The target is Cupin: MTAAPIDLFSSFIHLDRSGQVSAGQPVFDSERDGWQVMTFHVETDADVHGDHWEIHTEADELVSCLTGGIRLHFRPEQPGEQTEGEAEGEAGGRTEEQVEEQVEEEIKLAAGTAVIVPRGRWHRITLDGPSDIMSVTLPRGSRLKKRTEV

The starting nanobody, numbered sequentially along its chain: QVQLVETGGGLVQPGGSLRLSCTASGFTLNNFIMNWVRQAPGKGLEWLSLIFRRSDYTSYADSVKGRFTISRDNAKNTLYLQMNSLQPDDTAVYFCARAARGFRIGDVDNLHHWGQGTQVTVSS

A model of the two together, with the target as the first chain:
Amino acid sequence: MTAAPIDLFSSFIHLDRSGQVSAGQPVFDSERDGWQVMTFHVETDADVHGDHWEIHTEADELVSCLTGGIRLHFRPEQPGEQTEGEAEGEAGGRTEEQVEEQVEEEIKLAAGTAVIVPRGRWHRITLDGPSDIMSVTLPRGSRLKKRTEV
Amino acid sequence: QVQLVETGGGLVQPGGSLRLSCTASGFTLNNFIMNWVRQAPGKGLEWLSLIFRRSDYTSYADSVKGRFTISRDNAKNTLYLQMNSLQPDDTAVYFCARAARGFRIGDVDNLHHWGQGTQVTVSS
Repeated sequence: MTAAPIDLFSSFIHLDRSGQVSAGQPVFDSERDGWQVMTFHVETDADVHGDHWEIHTEADELVSCLTGGIRLHFRPEQPGEQTEGEAEGEAGGRTEEQVEEQVEEEIKLAAGTAVIVPRGRWHRITLDGPSDIMSVTLPRGSRLKKRTEV
Repeated sequence: QVQLVETGGGLVQPGGSLRLSCTASGFTLNNFIMNWVRQAPGKGLEWLSLIFRRSDYTSYADSVKGRFTISRDNAKNTLYLQMNSLQPDDTAVYFCARAARGFRIGDVDNLHHWGQGTQVTVSS
């Protein structure tokens, strides 16, 4: 096998548990046991599902900006520990519902920068212009959800 | 701005052939995953085929595999669908569409840039 350059925009890279690295068919494989390194050229917010939230539940994701500029937005976390307050709810004078304080967090990524997206965090991407994005994603358990807006 | 314009539809007899074209403007077609989708009268959207960016990788729905061929001419910034052995059940409006990041094959809900469509009618 002769090493040859791989066009990152025409192939996905597969990282398997054994440490094998291969260029594979450019298919998002939700049943694969391993991560995919996926490079995308994008030009509009629709190209990155700007009107949806994304979530990856089984692993953290790396999102890199290779060229251009992008912004990562995190949906404010729901009180995920409601059981801690509900079990003893009325006793102790708990005040719930700091929902109005929740604001989308935004991280600007210039070319050459990246962010680690924690598993279980709803997020979305918007563009400052045409960009190339590289993500390292474990595809299983990933979902999209339409964003509510005015 | 991003535009996709389908042409080449029309009336054809069963067993006939048509070639659809989709001309892109405002972007370079070869940088994106491009798809064909159809909608028969009174039916939902049916994904048909894709061609991957910067490669010869293609995929087809079972309903059209062996009869339809997707291709691309980068010099003309144009996507094609060659349709052979057409039958009345192929009657539909045919659309080309540009996929968003993370598109899964066959998932029409993740196609966000569409042409206006071209009508194909197959009748004896």

None of these binders has been made or tested; all structures and binding effects are predictions.

In the first trial, the I33E/R101Y mutant should bind Cupin much as the starting design does. Binder Arg101, in CDR3, rests on target Phe40 and Val48 and forms a salt bridge with Glu54. Tyrosine loses the bridge but keeps the packing and the backbone hydrogen bonds to target Asp47 and His49. Glu33, in CDR1, only grazes target Pro26. The starting sequence remains the working design.

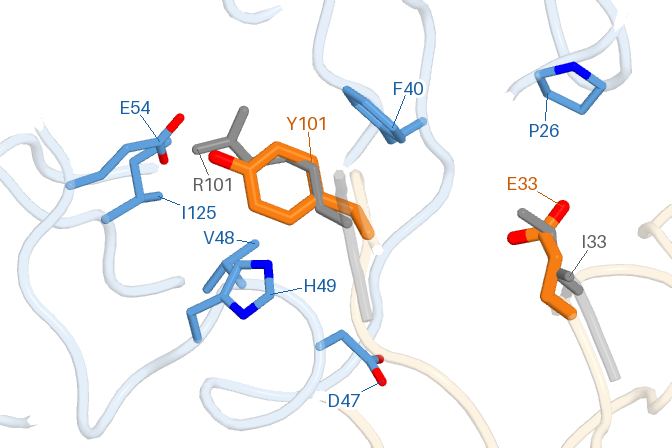
R101Y and I33E near target Pro26, Phe40, Val48 and Glu54, with old side chains gray, new ones orange and target residues blue. Only one of the repeated predictions is pictured each time, with dashes for its possible hydrogen bonds; a bond that most other predictions lack is treated as absent in the text.

For R101I/G102E against Cupin, the prediction is favorable. Binder Ile101 still lies against target Phe40 and Val48 and keeps its backbone bond to His49, while Glu102 brushes target Phe28. Nonpolar packing seems to suffice at position 101 without the salt bridge, although either mutation could supply the gain. Both enter the working design.

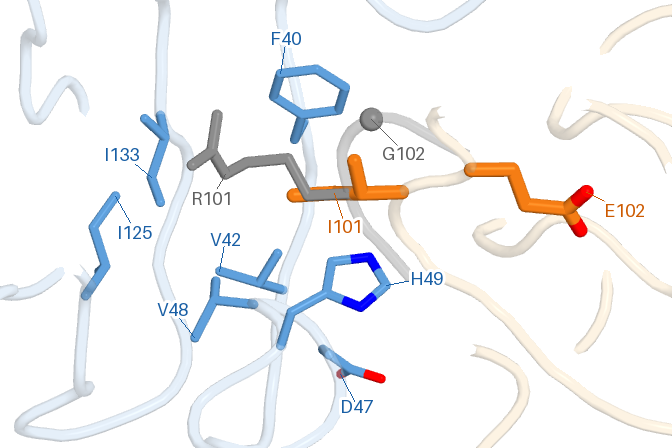
R101I and G102E with target Phe40, Asp47, Val48 and His49.

Binding by the Y57L/A100E variant is predicted to trail far behind that of the working design. No reliable pose emerges. In CDR2, Tyr57 had spanned target Gln25, Pro26 and Val27, a stretch that leucine may cover poorly. Binder Ala100 had sat against target Asp47, which could repel a glutamate. The pair is dropped.

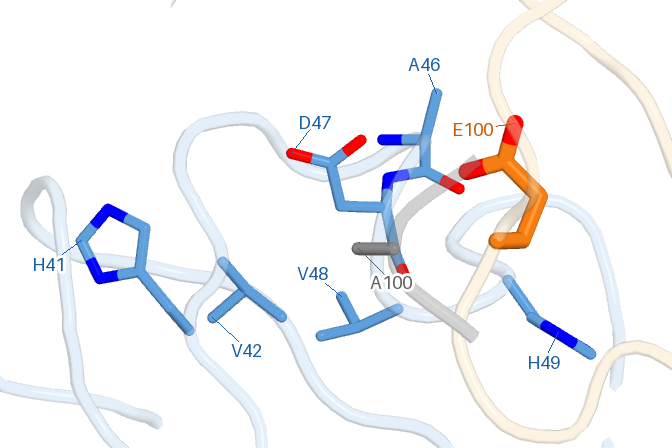
A100E beside target Ala46, Asp47 and His49.

Carrying R98I/I101Y, the nanobody is probably a far weaker binder than the working design. Binder Tyr101 retains the packing on target Phe40 and Val48 and reaches Ile125, but Ile98 in CDR3 forfeits the salt bridge to target Asp47. Since Tyr101 is tolerated in the first trial, the loss of that polar partner is the likelier cause. Neither mutation is kept.

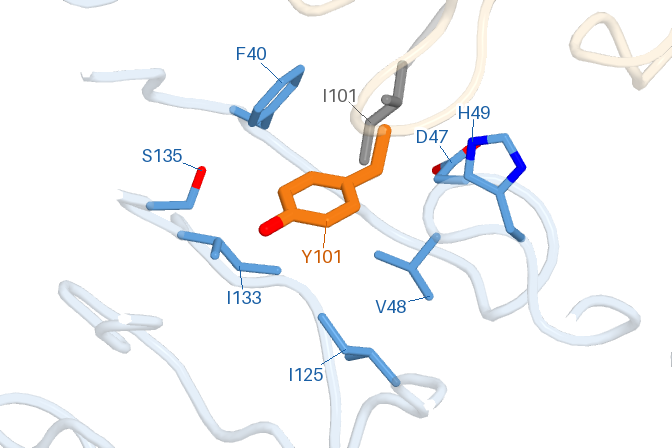
I101Y among target Phe40, Val48 and Ile125.

If the binder takes on N31Q/F32Y/R54Y, its engagement with Cupin will likely be severely impaired. In the working design, Asn31 and Phe32 of CDR1 face target His41, with the phenyl ring also against Glu43, and Arg54 of CDR2 pairs with target Asp7. The mutant cannot be placed with confidence, so it is set aside with the cause unresolved.

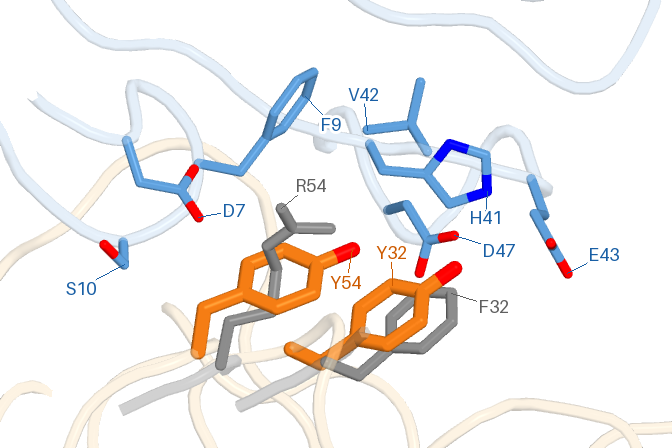
R54Y and F32Y with target Asp7, Phe9, His41 and Glu43.

The R53G/R98Q/H112A mutant should bind about as well as the working design. Glycine at binder position 53 gives up hydrogen bonds to the backbone of target Phe9 and Thr39. However, binder Gln98 holds target Asp47 by a hydrogen bond, and binder Ala112 still meets target Ala46. New contacts, including a backbone bond from binder Phe103 to target Phe28, may offset the losses. The working design stands.

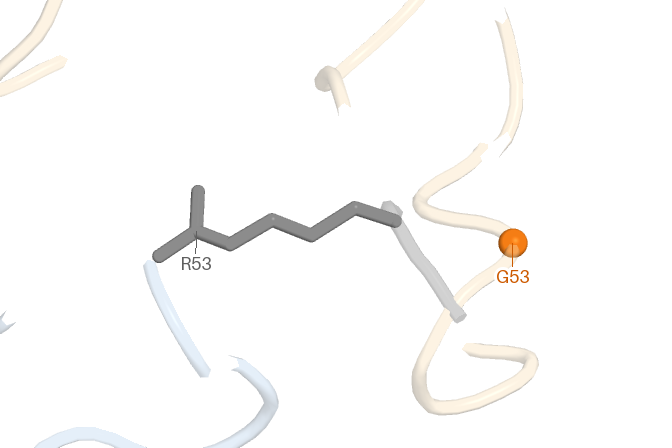
R53G, with the old binder laid onto the new pose and no target residue close enough to draw.

For R54Y/Y57M, the expected effect on binding is unfavorable. Binder Tyr54 stays against target Phe9 but cannot form the salt bridge to Asp7, and binder Met57 loses hold of the target's Gln25 to Val27 loop. A flexible chain may be a poor substitute for a flat ring there, though the two losses cannot be separated. Both mutations are discarded.

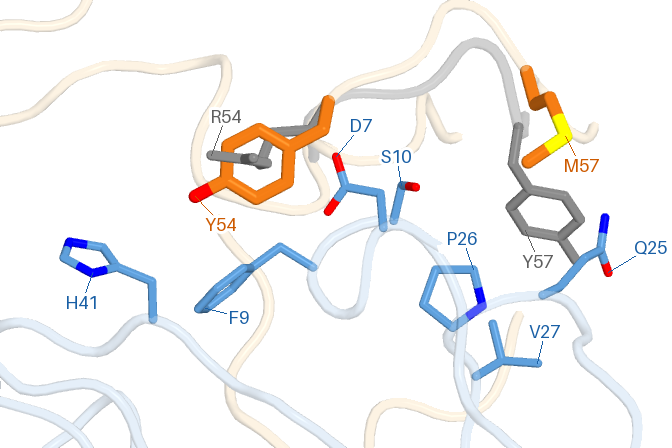
R54Y and Y57M near target Asp7, Phe9, Gln25, Pro26 and Val27.

Modelled binding by the N110H/H112L variant falls short of the working design's. Both CDR3 residues keep their neighbors and add one: His110 reaches target Leu144, and Leu112 reaches target His49. The contacts do not explain the decline, and the pair is not retained.

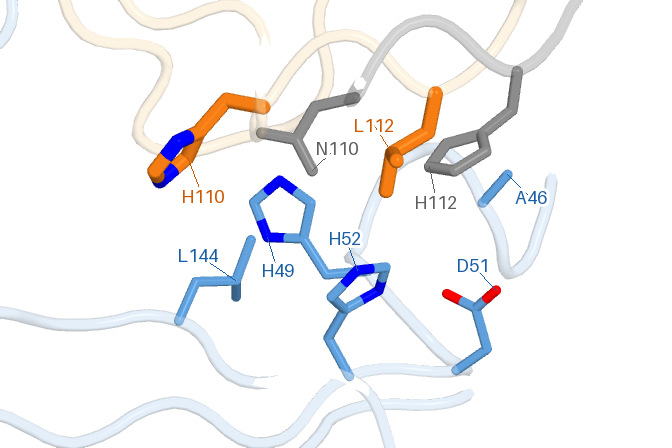
H112L and N110H with target Ala46, His49 and Leu144.

With R98Y/F103M, the nanobody probably binds much more weakly than the working design. It has no dependable pose and is dropped. Tyrosine removes the charge that binder Arg98 offers target Asp47, and methionine removes the CDR3 ring that lies against target Phe28 and Leu144. Either loss could be responsible.

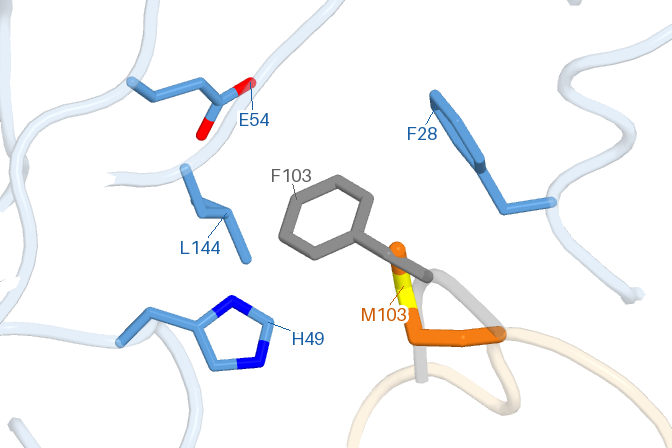
F103M beside target Phe28 and Leu144.

If the binder acquires F32M/F103M, its hold on Cupin will likely be impaired. Binder Met32 keeps contact with target Glu43 but loses His41, while binder Met103 still meets target Phe28 and Leu144. Aromatic rings may suit the target's histidine and phenylalanine better than flexible chains do. Both binder phenylalanines stay.

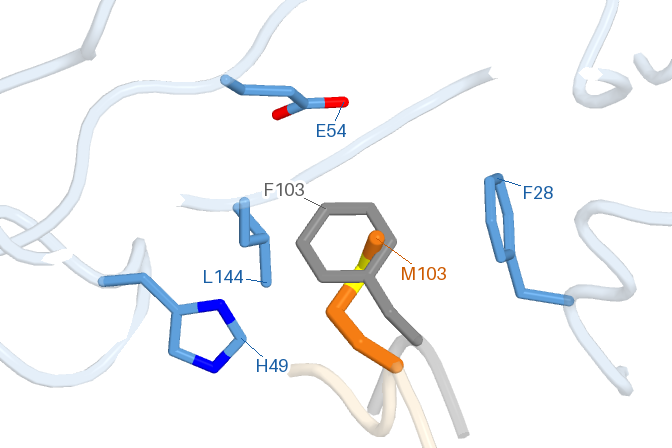
F103M with target Phe28, His49, Glu54 and Leu144.

The F32R/I101P mutant should bind far less avidly than the working design. Its placement is uncertain, so the explanation rests on the old contacts. Binder Ile101 bonds to target His49 through its backbone, which proline would constrain and deprive of an amide hydrogen. Binder Arg32 also removes the ring beside target His41 and Glu43. Neither is adopted.

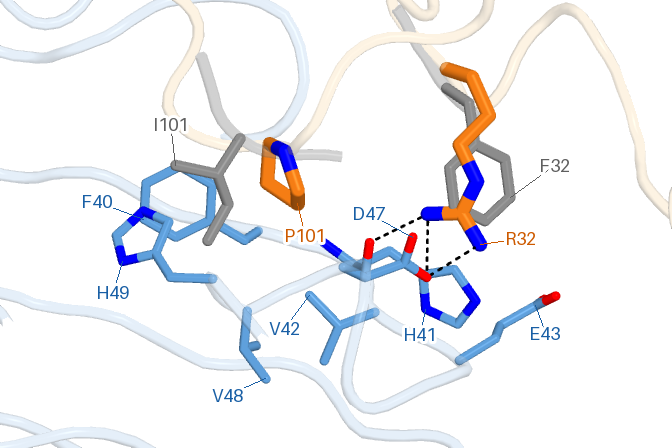
I101P and F32R among target Phe40, His41, Glu43, Val48 and His49.

For R53Q/N110M, the computed outcome is favorable. In CDR2, Gln53 preserves the hydrogen bond to the backbone of target Phe9 while releasing Thr39 and Phe40. In CDR3, Asn110 had touched only target His49, whereas methionine extends to His52 and Leu144. The longer nonpolar chain plausibly fills this patch better, although its share of the gain is not isolated. Both mutations join the working design.

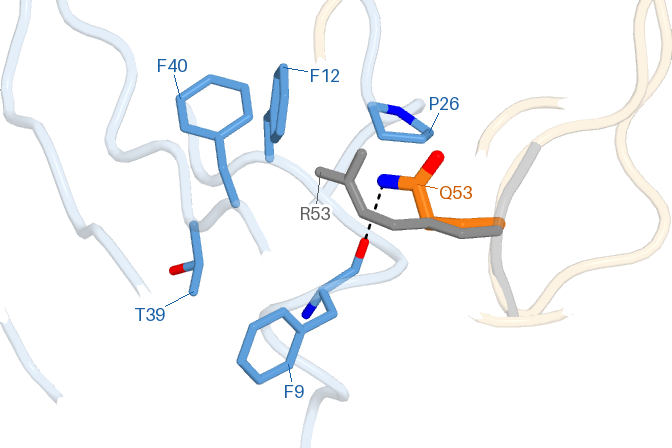
R53Q near target Phe9, Thr39 and Phe40.

Predicted binding by the F27M/A100G variant resembles that of the working design. Position 27 in CDR1 only skims target Glu43 with either side chain. Binder Gly100 loosens the packing against target Asp47, but binder Ile101 gains a backbone bond to that residue, perhaps in compensation. The working design is unchanged.

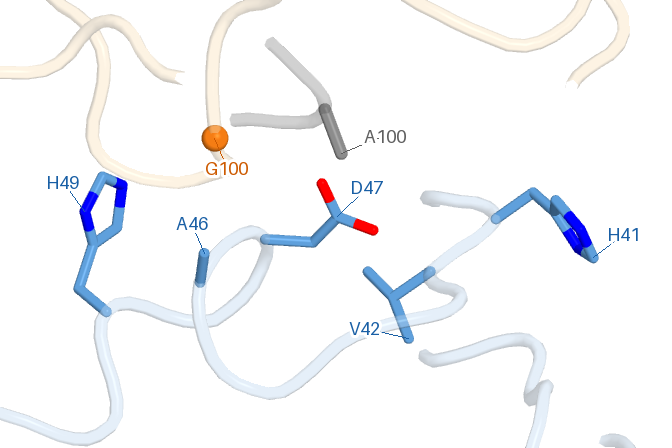
A100G beside target Ala46, Asp47 and His49.

Carrying I101P/I105L/M110S, the nanobody is probably a much weaker binder than the working design. All three CDR3 positions give something up. Pro101 loses target Val48 and the backbone bond to His49, Leu105 leaves target Val27, and the short Ser110 no longer reaches target His52 or Leu144. The damage may be cumulative, and the set is rejected.

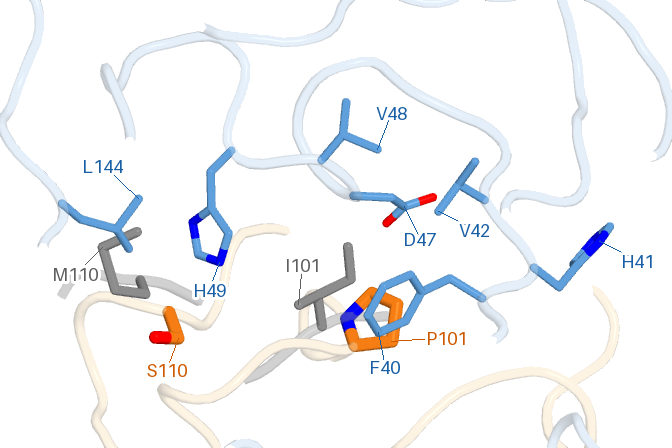
I101P and M110S with target Phe40, Val48, His49 and Leu144.

If the binder takes on F32N/R98Q/F103W, its engagement will likely be greatly impaired. Binder Asn32 loses the packing on target His41 and Glu43, and binder Gln98 trades salt bridges with target Glu43 and Asp47 for a hydrogen bond to the latter. Despite its size, binder Trp103 scarcely reaches target Phe28. Because Gln98 is tolerated in an earlier combination, suspicion falls mainly on replacing the phenylalanines. Nothing is carried forward.

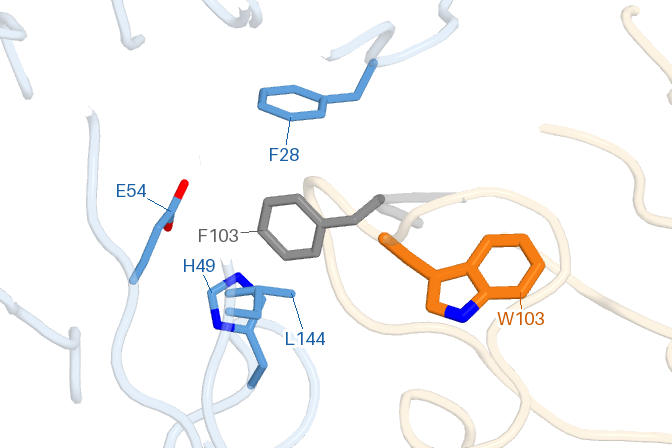
F103W near target Phe28, His49, Glu54 and Leu144.

The F52I/R54K/H113S mutant should bind Cupin more avidly than the working design. In CDR2, Ile52 keeps the contact with target Pro26, while Lys54 loses the salt bridge to target Asp7. In CDR3, Ser113 loses the hydrogen bond to target Thr44. The pose shifts, however, bringing binder Gln53 against target Ser10 and binder Ala100 against target His49, and giving binder Ile101 a backbone bond to target Asp47. This reseating may explain the gain, although some other contacts lapse. All three mutations enter the working design.

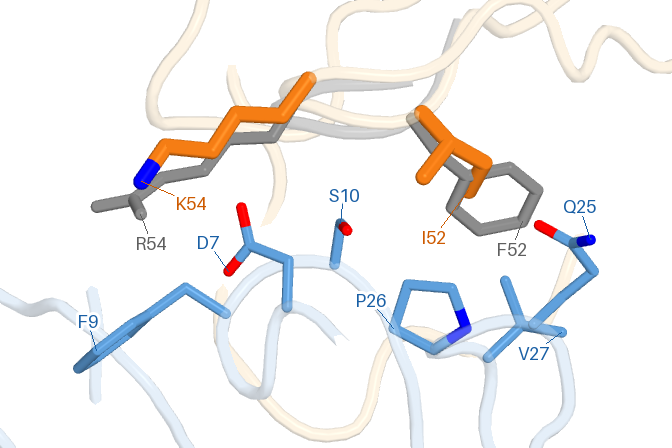
F52I and R54K with target Asp7, Phe9, Ser10 and Pro26.

For F32H/Q53I/H112R, the prediction is strongly unfavorable. Binder His32 loses target Glu43, and binder Ile53 has no side-chain group to bond with the backbone of target Phe9. Binder Arg112 leaves target Ala46 and Asp47 for hydrogen bonds with His49 and His52, apparently too little to compensate. The mutations are not kept.

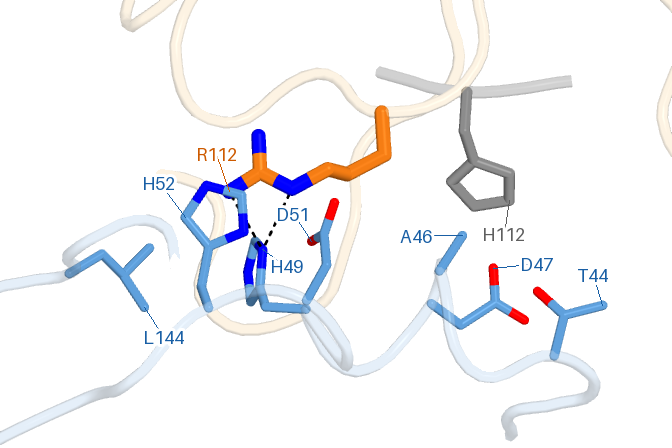
H112R among target Ala46, Asp47, His49 and His52.

The best design overall carries F52I/R53Q/R54K/R101I/G102E/N110M/H113S. Its interface is modelled with confidence, and it is predicted to bind far better than the starting nanobody.

Its sequence: QVQLVETGGGLVQPGGSLRLSCTASGFTLNNFIMNWVRQAPGKGLEWLSLIIQKSDYTSYADSVKGRFTISRDNAKNTLYLQMNSLQPDDTAVYFCARAAIEFRIGDVDMLHSWGQGTQVTVSS

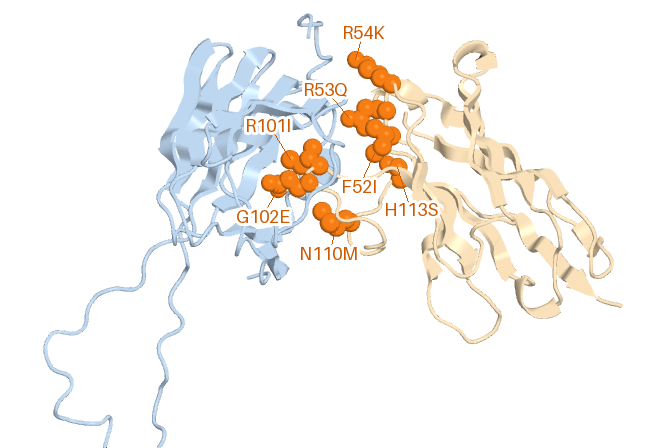
The whole final complex, with the target pale blue, the binder pale orange and side chains that differ from the start as orange spheres.

Against this target, the predictions favor an interface centered on CDR3. Binder position 101 suits a hydrophobic side chain such as isoleucine against target Phe40 and Val48, with a backbone free to bond to Asp47 and His49. Around it, they favor a small residue at 100, arginine or possibly another hydrogen-bond donor at 98 for target Asp47, Phe103 beside target Phe28, Ile105 on target Val27, and Met110 reaching target Leu144. In the other binder loops, they favor Phe32 against target Glu43, Tyr57 against target Gln25, a nonpolar residue at 52 on target Pro26, and Gln53 bonding to the backbone of target Phe9.

The salt bridges to target Asp7 and Glu54 appear dispensable. The binder changes to avoid are proline at 101, an acid at 100, isoleucine or tyrosine at 98, and replacement of Phe32, Tyr57 or Phe103. Each of these comes only in combination with other mutations, so the preferences are inferred from the pattern of predictions across trials.